Scientist: A helical phenylalanine of MraZ, a bacterial transcriptional regulator, touches both chains of this antibody Fv.

The target is: MFRGTFKHTIDGKGRLSIPSKYRELLETRYELPLYVTLQEDHLIVFPADEWRVFEAKFNEVSVFDNKLRMLQRHFYSMAHDVTVDKAGRILLPQTLREQSGLDKNVLICGMVNTFEIWDPERYEKSYDSFVKNSGESFAAAREYGI

The starting design is: VH: QVQLQESGPGLVKPSETLSLTCTVSGGSVDEEFLQLGWIRQPPGKGLEWIGSIFNGETIYYNPSLKSRVTISVDTSKNQFSLKMNSMTAADTAVYYCARSAPASSILELLLLFGSFAYWGQGTLVTVSS VL: QSALTQPPSVSGAPGQRVAISCTGSSANIGESKDVHWYQQLPRTAPKLLIYGNNNRPSGVPDRFSGSQSGTSASLVITGLQPEDEADYFCQSFDSSLISLVFGTGTKVTVL

A model of the two together, with the target as the first chain:
């Protein structure tokens, strides 16, 4: 499963190397291609099998609630399938890099069955904001494990 | 801490309307993607979902009860309510109000969908002449 | 009639493993449909025990685990303890009914 945090770089053409541990998992435990989408200020990367399950779950609940359907449309409008090349890299579309604020230096963060791609400064601000405002947030999450 | 408390009559005559109110403290009733629900349990029996308000706007009901149930929210009092018409002895049960946990991501929202993390203590409603 | 069926009771000695099945249909259990589990101690409100098939809220011991395969789900309790004696309910969303549905319930007895 995808774990840990890795410092990587995006090259001048927008290509990003997948951590070698993640490439091994993608070859043995998950299906390709990858699907990349935007959640606010970072990218989420799904293996194809995980994307299919995610889509099916979203479709089940969005049918009867208009706000969930609008969220679904937005999430899908940002989604791109990407392939992993022979050198273990993916090409991140320029629009996704711009909207997520990604430049040369990135953090790749494992999230068990997905991984995320962050601008390092935004990642630090997100963590710092969470810590500073964590009294109520931690209490709610600790109570229910979320 | 989010806490829920049911209030209303403990005794209802046959054919009358049950009216229960759930007061929420330590959290809001109008949060985005929030599930607020009513569940009942006849003595010695299982749990039966009555209905829910999702996202403050989408109300859905157990199909077997839909014709006689109304669920509503009053954001100014931070409450939501249950009305159930035409009560019979078969409606004698403990009535619970319940609330979903907050989600920190879309993935978590989908995993939590339909679950109830916060429950009131329950109130016994007896239908008897 | 409930759309989710559970055995009425299961039992085990302290330290043993018990499993509780929850049988449904493609409308309420499956790859795209998550199952939640609740523990109800005597004369108390239900407590969310497992959500999204196999996620434990904080404070739930790791001896509780969930799984889903096909149109069935299972709650497993390993290292059974006297305080685990309770009623257990599965719950999901049924897309054909547009309804939240609870299972029939299983009483766990610790011998």
């Amino acid at each position: 499963m995808f774990r840990g945090t890795f410092k990587h770089t995006i090259d001048g053409k927008g290509r990003l190397s997948i951590p070698s541990k993640y490439r091994e998992l993608l070859e043995t435990r998950y299906e390709l291609p990858l699907y990349v989408t935007l959640q606010e200020d970072h990218l989420i990367v799904f293996p194809a099998d995980e994307w299919r399950v995610f889509e099916a779950k979203f479709n089940e609940v969005s049918v009867f609630d208009n706000k969930l359907r609008m969220l679904q449309r937005h999430f899908y409008s940002m989604a791109h399938d990407v392939t992993v090349d022979k050198a273990g890299r993916i090409l991140l579309p320029q629009t996704l890099r711009e909207q997520s604020g990604l430049d040369k230096n990135v953090l790749i963060c494992g999230m068990v069955n997905t991984f995320e791609i962050w601008d390092p400064e935004r990642y630090e601000k997100s963590y710092d904001s969470f810590v500073k405002n964590s009294g109520e947030s931690f209490a709610a999450a600790r109570e229910y494990g979320i | 801490q989010v806490q829920l408390q049911e209030s209303g009559p403990g005794l209802v005559k046959p054919s009358e309307t049950l009216s229960l109110t759930c007061t929420v403290s330590g959290g809001s009733v109008d949060e985005e993607f929030l599930q607020l629900g009513w569940i009942r349990q006849p003595p010695g029996k299982g749990l039966e979902w009555i209905g829910s308000i999702f996202n403050g706007e989408t109300i859905y009901y157990n199909p077997s009860l839909k014709s006689r149930v109304t669920i509503s929210v009053d954001t100014s009092k931070n409450q939501f309510s249950l009305k159930m018409n035409s009560m019979t002895a078969a409606d004698t049960a403990v009535y619970y109000c319940a609330r979903s946990a907050p989600a920190s991501s879309i993935l978590e929202l989908l995993l939590l969908f339909g679950s109830f993390a916060y429950w009131g203590q329950g109130t016994l409603v007896t239908v008897s002449s | 009639q409930s759309a989710l069926t559970q055995p009425p009771s299961v039992s085990g000695a302290p330290g043993q493993r018990v499993a509780i099945s929850c049988t449904g249909s493609s409308a309420n259990i499956g790859e795209s449909k998550d199952v939640h589990w609740y523990q109800q101690l005597p004369r108390t409100a239900p407590k969310l025990l497992i959500y999204g098939n196999n996620n434990r809220p904080s404070g739930v011991p790791d001896r509780f685990s969930g799984s889903q395969s096909g149109t069935s789900a299972s709650l497993v309790i390993t290292g059974l303890q006297p305080e685990d004696e309770a009623d257990y309910f599965c719950q999901s969303f049924d897309s054909s009914l547009i309804s939240l549905v609870f299972g029939t319930g299983t009483k766990v007895t610790v011998l």

What surrounds that residue?

Colleague: It is the target's F64, numbering sequentially along each chain. Nearby are a hydrophobic patch around F54 and F58, the charged K57, E60 and D65, and a tail ending at I146. Nothing here is measured: the structures are computed, and each effect is judged from how a prediction model rates the interface.

Scientist: The first candidate combines VH F54K and VH I106F. VH F54 rests on the target's D65 and L68, while I106, in CDR-H3, lies against the target's F54, F58, L71 and F75. Is that a gain or a loss?

Colleague: Seemingly a large loss of predicted binding. No reliable pose emerges, so there are no new contacts to read. A ring may crowd the hydrophobic patch, or lysine may sit poorly beside L68. The starting design remains the parent.

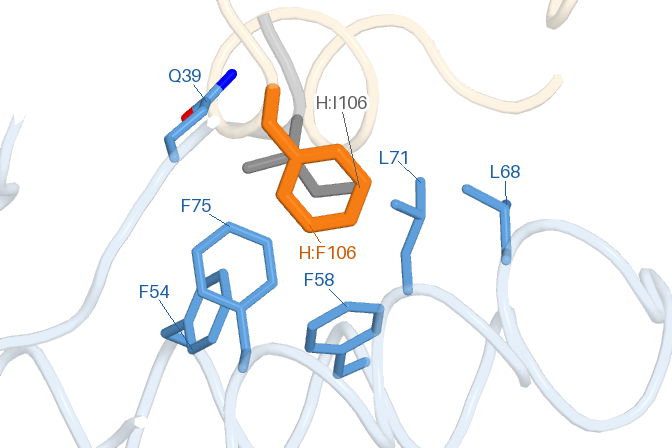
VH I106F near target F54, F58, L71 and F75, with the old side chain gray, the new one orange and target residues blue. These views use one predicted model apiece and draw its polar contacts as dashes; some don't hold up in repeat predictions, and the text doesn't count them.

Scientist: VH F33H replaces a ring that touches the target's K67, L68 and L71. Would one expect weaker predicted binding than the parent's?

Colleague: No, comparable binding is predicted, and the parent stays. Histidine gives up L71 but hydrogen-bonds to D65 as the pose shifts. The polar gain plausibly offsets the lost hydrophobic contact.

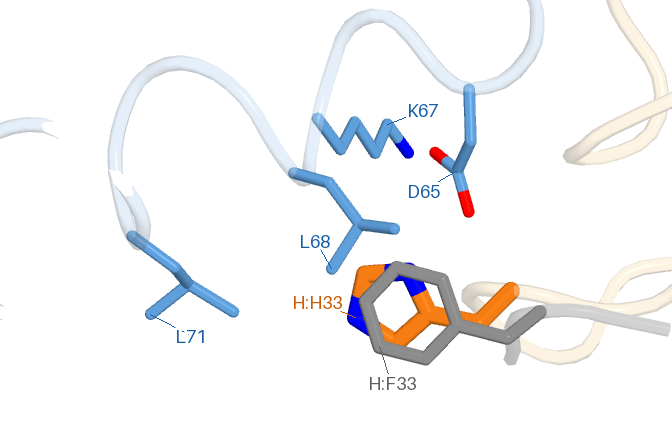
VH F33H with target D65, K67, L68 and L71.

Scientist: Take VH I106Y with VH Y118F. I106 occupies the hydrophobic patch, and Y118 leans on the target's Y144. How does predicted affinity change?

Colleague: It probably falls sharply, by the prediction, and the pair is dropped. The model cannot place the complex with confidence. Both candidates with a ring at VH 106 fare badly, which suggests limited room there, though each carries a second substitution.

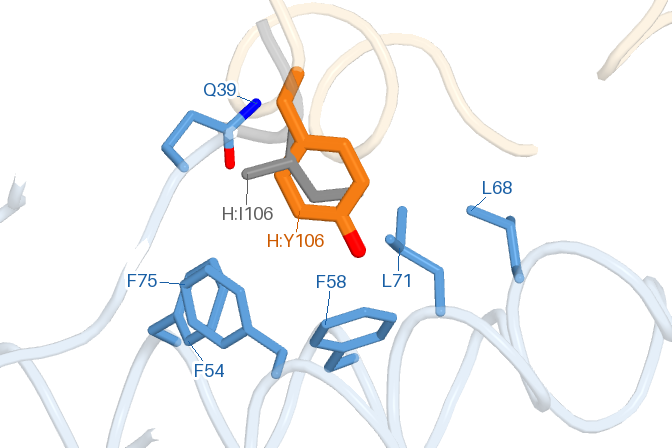
VH I106Y with target F54, F58, L71 and F75.

Scientist: Suppose I'm considering ordering VH P102E with VH F113L. The proline grazes the target's I146, and F113 sits on V61 and F64. Better or worse than the parent?

Colleague: Much worse in the model, so the parent stands. The binding geometry is uncertain. Losing proline could loosen CDR-H3, and leucine could cover F64 less fully, but the effects can't be separated.

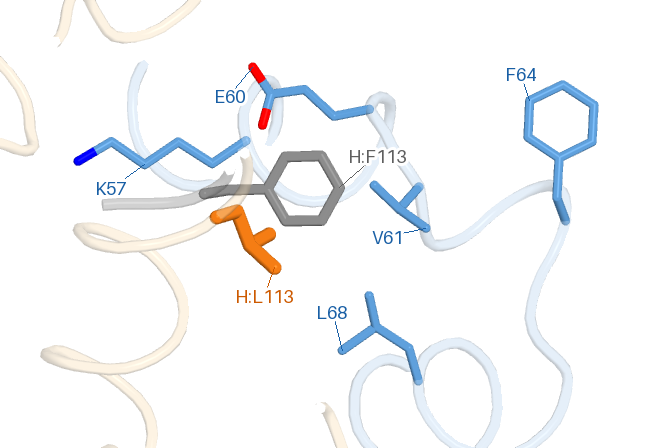
VH F113L with target K57, E60, V61, F64 and L68.

Scientist: VL K33 forms a salt bridge with the target's E60. Should VL K33R count as a predicted gain-of-binding substitution?

Colleague: No, it is predicted to lose a great deal and is set aside. There is no trustworthy pose, although the charge is preserved. Perhaps arginine's longer, broader end doesn't fit where lysine does.

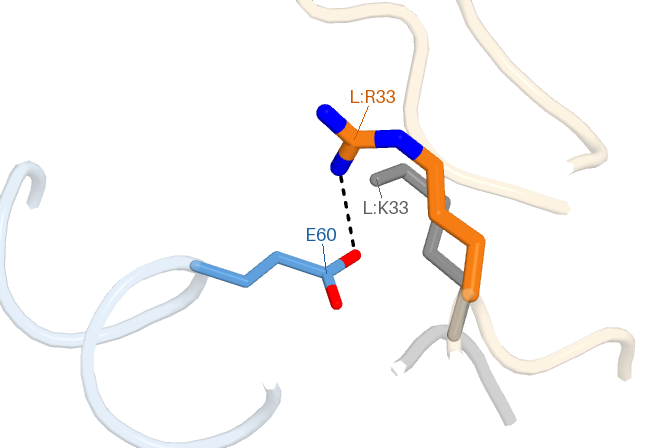
VL K33R with target E60.

Scientist: VH T58 touches the target's F64 and hydrogen-bonds to D65. What would you expect VH T58S to do to binding strength?

Colleague: Probably strengthen it, according to the model, and this becomes the parent. Serine only brushes F64, D65 and N66, but the pose shifts. VH F54 reaches F64, VH F113 reaches L68, and VH Y60 bonds to the backbone of V63, while VH N55 loses its bond to D65. Removing the methyl may let the neighbours settle better.

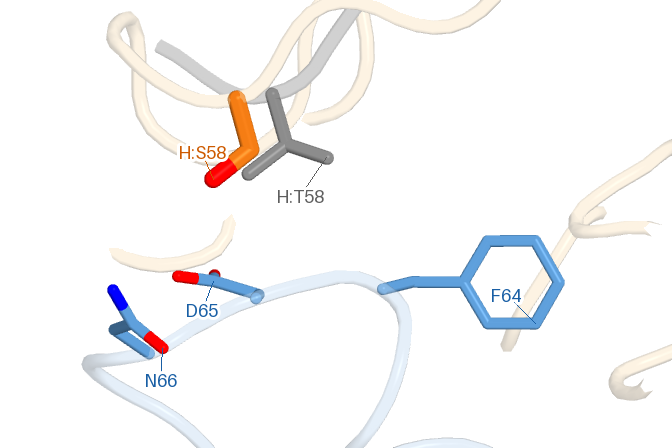
VH T58S with target F64, D65 and N66.

Scientist: VL D34N removes an acid that forms a salt bridge with the target's K57. Gain or loss?

Colleague: Seemingly neither; the prediction is a wash, and we keep the parent. Asparagine hydrogen-bonds to K57, and the backbone of VL K33 does too. Neutral partners apparently compensate for the missing charge.

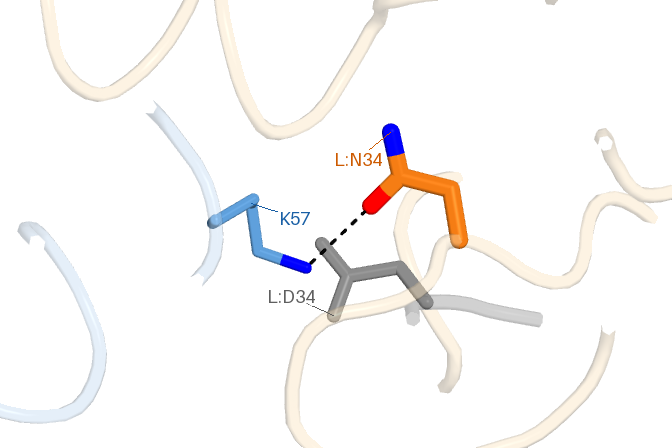
VL D34N with target K57.

Scientist: Now VH Y60N with VL E31A. The tyrosine lies on the target's F64 and bonds to the V63 backbone, and the glutamate touches V53. Would one expect weaker predicted binding?

Colleague: Yes, far weaker binding is predicted, so neither is kept. N60 still meets F64 but loses the backbone bond, and A31 makes no lasting contact. The pose moves, and VL S32 comes away from A56 and K57. These losses may add up, but neither substitution can be blamed alone.

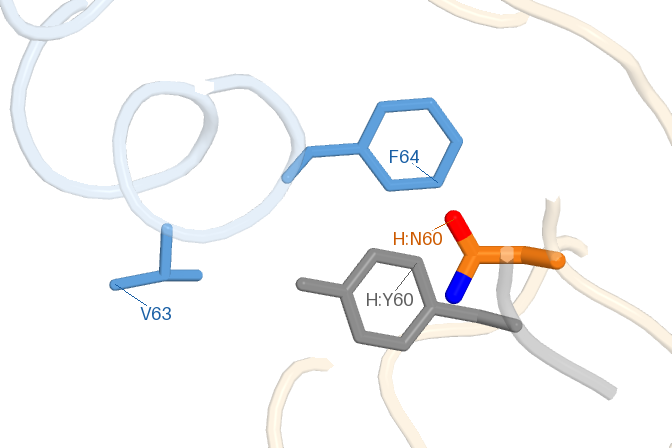
VH Y60N with target V63 and F64.

Scientist: VH L110 lies against the target's F54 and F58, and VL S95 hydrogen-bonds to E60. How does VH L110Y with VL S95Y change the modelled affinity?

Colleague: It probably lowers it greatly in the computed complex, and the parent is unchanged. No dependable pose appears. Tyrosine may be too bulky for the hydrophobic patch, for the space beside E60, or for both.

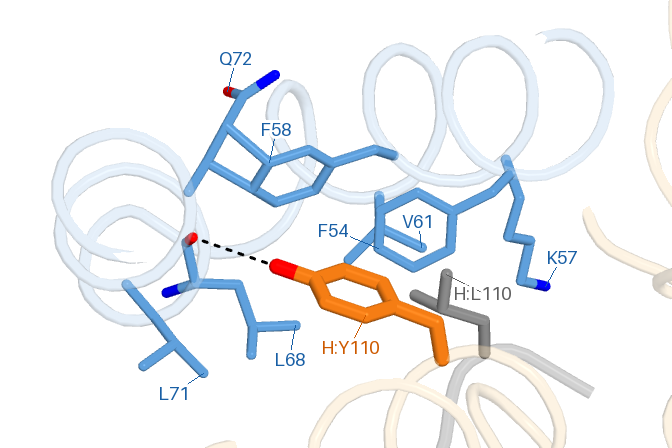
VH L110Y with target F54, K57, F58 and V61.

Scientist: What if I order VH A103V with VH L111D? The alanine has no consistent target contact, and the leucine only skims the target's K57. Better or worse?

Colleague: Better; predicted binding improves, and the pair forms the new parent. D111 makes a salt bridge with K57, while V103 stays off the target. VH N55 and S58 also gain hydrogen bonds to D65, though VH Y60 loses its bond to V63. Putting an acid beside lysine is the likeliest explanation, but valine could help by shaping the loop.

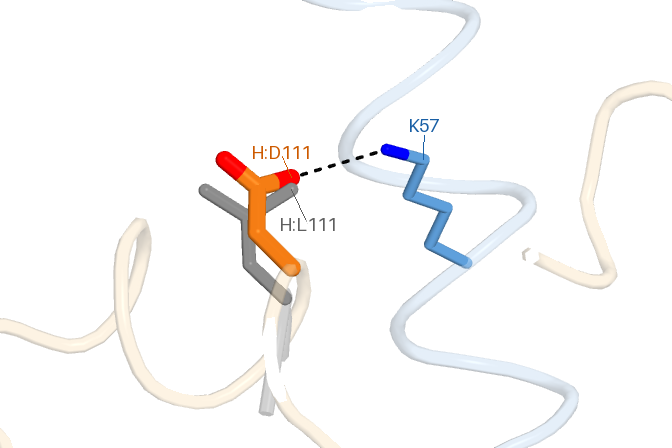
VH L111D with target K57.

Scientist: VL E31 touches the target's V53, and VL S32 touches A56. Should VL E31V with VL S32G count as a gain?

Colleague: Yes, it gains binding in the prediction and takes over as parent. V31 barely reaches A56, and G32 lightly meets A56, K57 and E60, while VH L110 now rests against K57. These light contacts hardly explain the gain. Glycine may give CDR-L1 room to adjust, but its effect isn't isolated.

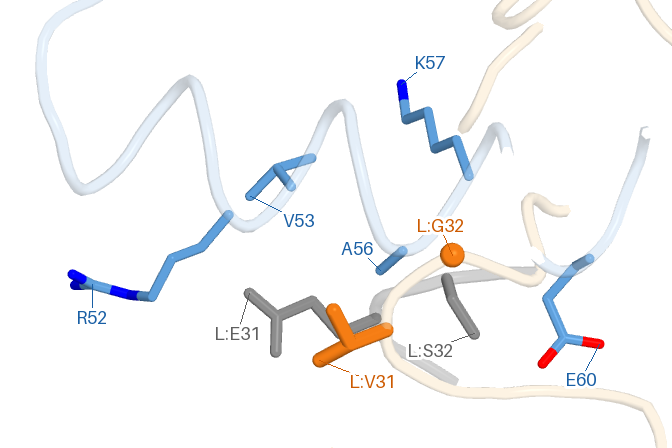
VL E31V and VL S32G with target V53, A56, K57 and E60.

Scientist: VH F54 contacts the target's D65 and L68, and VL F93 spans E60, V61 and F64. What would you expect from VH F54I with VL F93L?

Colleague: Probably no real change in modelled binding, so the parent holds. I54 lies on F64 and D65, and L93 retains only F64. VH F113 picks up L68, which may help offset the smaller side chains.

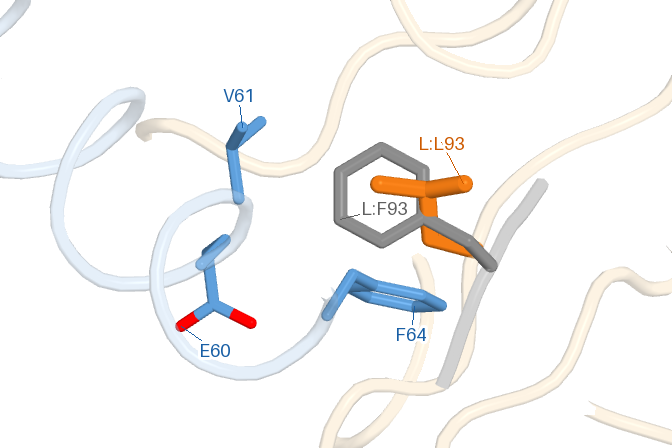
VL F93L with target E60, V61 and F64.

Scientist: Consider VH L107R with VL S99R. The leucine nestles against the target's F46 and F54, and the serine is just within reach of F64. Gain or loss?

Colleague: Seemingly a loss of predicted binding, and it isn't carried forward. R107 leaves F46 and scarcely meets F54, while R99 remains marginal to F64. VH I106 also loses its contacts with Q39, including a backbone hydrogen bond. A charge on that aromatic surface plausibly unsettles CDR-H3, though R99 may contribute.

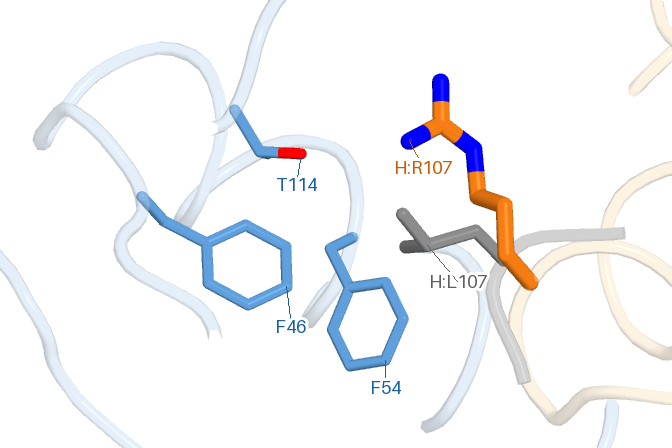
VH L107R with target F46, F54 and T114.

Scientist: And VH F54I with VH Y60N? The phenylalanine touches the target's D65 and L68, and the tyrosine covers F64. Would one expect weaker predicted binding?

Colleague: No, similar binding is predicted, and the parent remains. I54 again meets F64 and D65, and N60 hydrogen-bonds to the F64 backbone, while VH S58 loses its bond there. So Y60N can be tolerated, and the earlier drop may reflect VL E31A or the different surroundings.

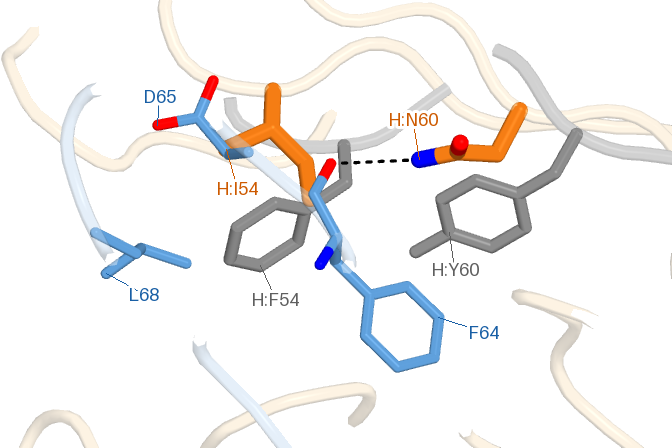
VH F54I and VH Y60N with target F64, D65 and L68.

Scientist: Which design comes out best overall?

Colleague: The one carrying VH T58S, A103V and L111D with VL E31V and S32G. It has a confidently modelled interface and is predicted to bind far better than the start.

Its sequence is: VH: QVQLQESGPGLVKPSETLSLTCTVSGGSVDEEFLQLGWIRQPPGKGLEWIGSIFNGESIYYNPSLKSRVTISVDTSKNQFSLKMNSMTAADTAVYYCARSAPVSSILELLDLFGSFAYWGQGTLVTVSS VL: QSALTQPPSVSGAPGQRVAISCTGSSANIGVGKDVHWYQQLPRTAPKLLIYGNNNRPSGVPDRFSGSQSGTSASLVITGLQPEDEADYFCQSFDSSLISLVFGTGTKVTVL

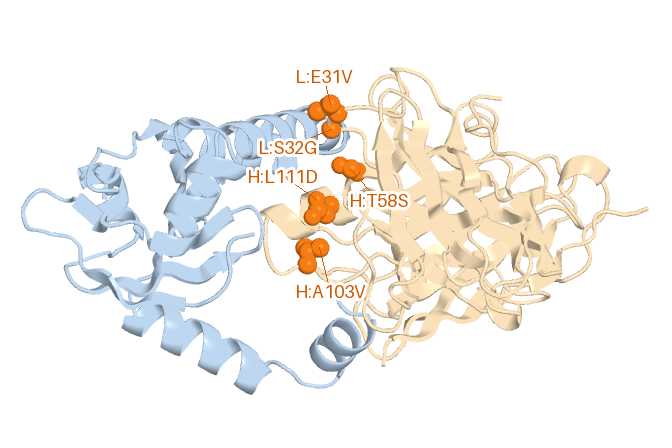
The whole final complex, with the target pale blue, the binder pale orange and side chains that differ from the start as orange spheres.

Scientist: So what does this target want from a binder?

Colleague: The predictions favor aliphatic side chains at VH 106, 107 and 110 against the target's F46, F54, F58 and F75, and phenylalanine at VH 113 over V61 and F64. That rests on the contacts and on paired substitutions. VH A117 and Y118 hold the target's Y144 in both the starting and final models.

Around that core, the predictions favor aspartate at VH 111 and an acid or amide at VL 34 for the target's K57, lysine at VL 33 for E60, and serine at VH 58 beside D65. Valine and glycine together suit VL 31 and 32. VH 33, 54 and 60 and VL 93 allow some smaller replacements, depending on context. The predictions disfavor arginine at VL 33 and, less certainly, rings at VH 106 or 110 and a charge at VH 107.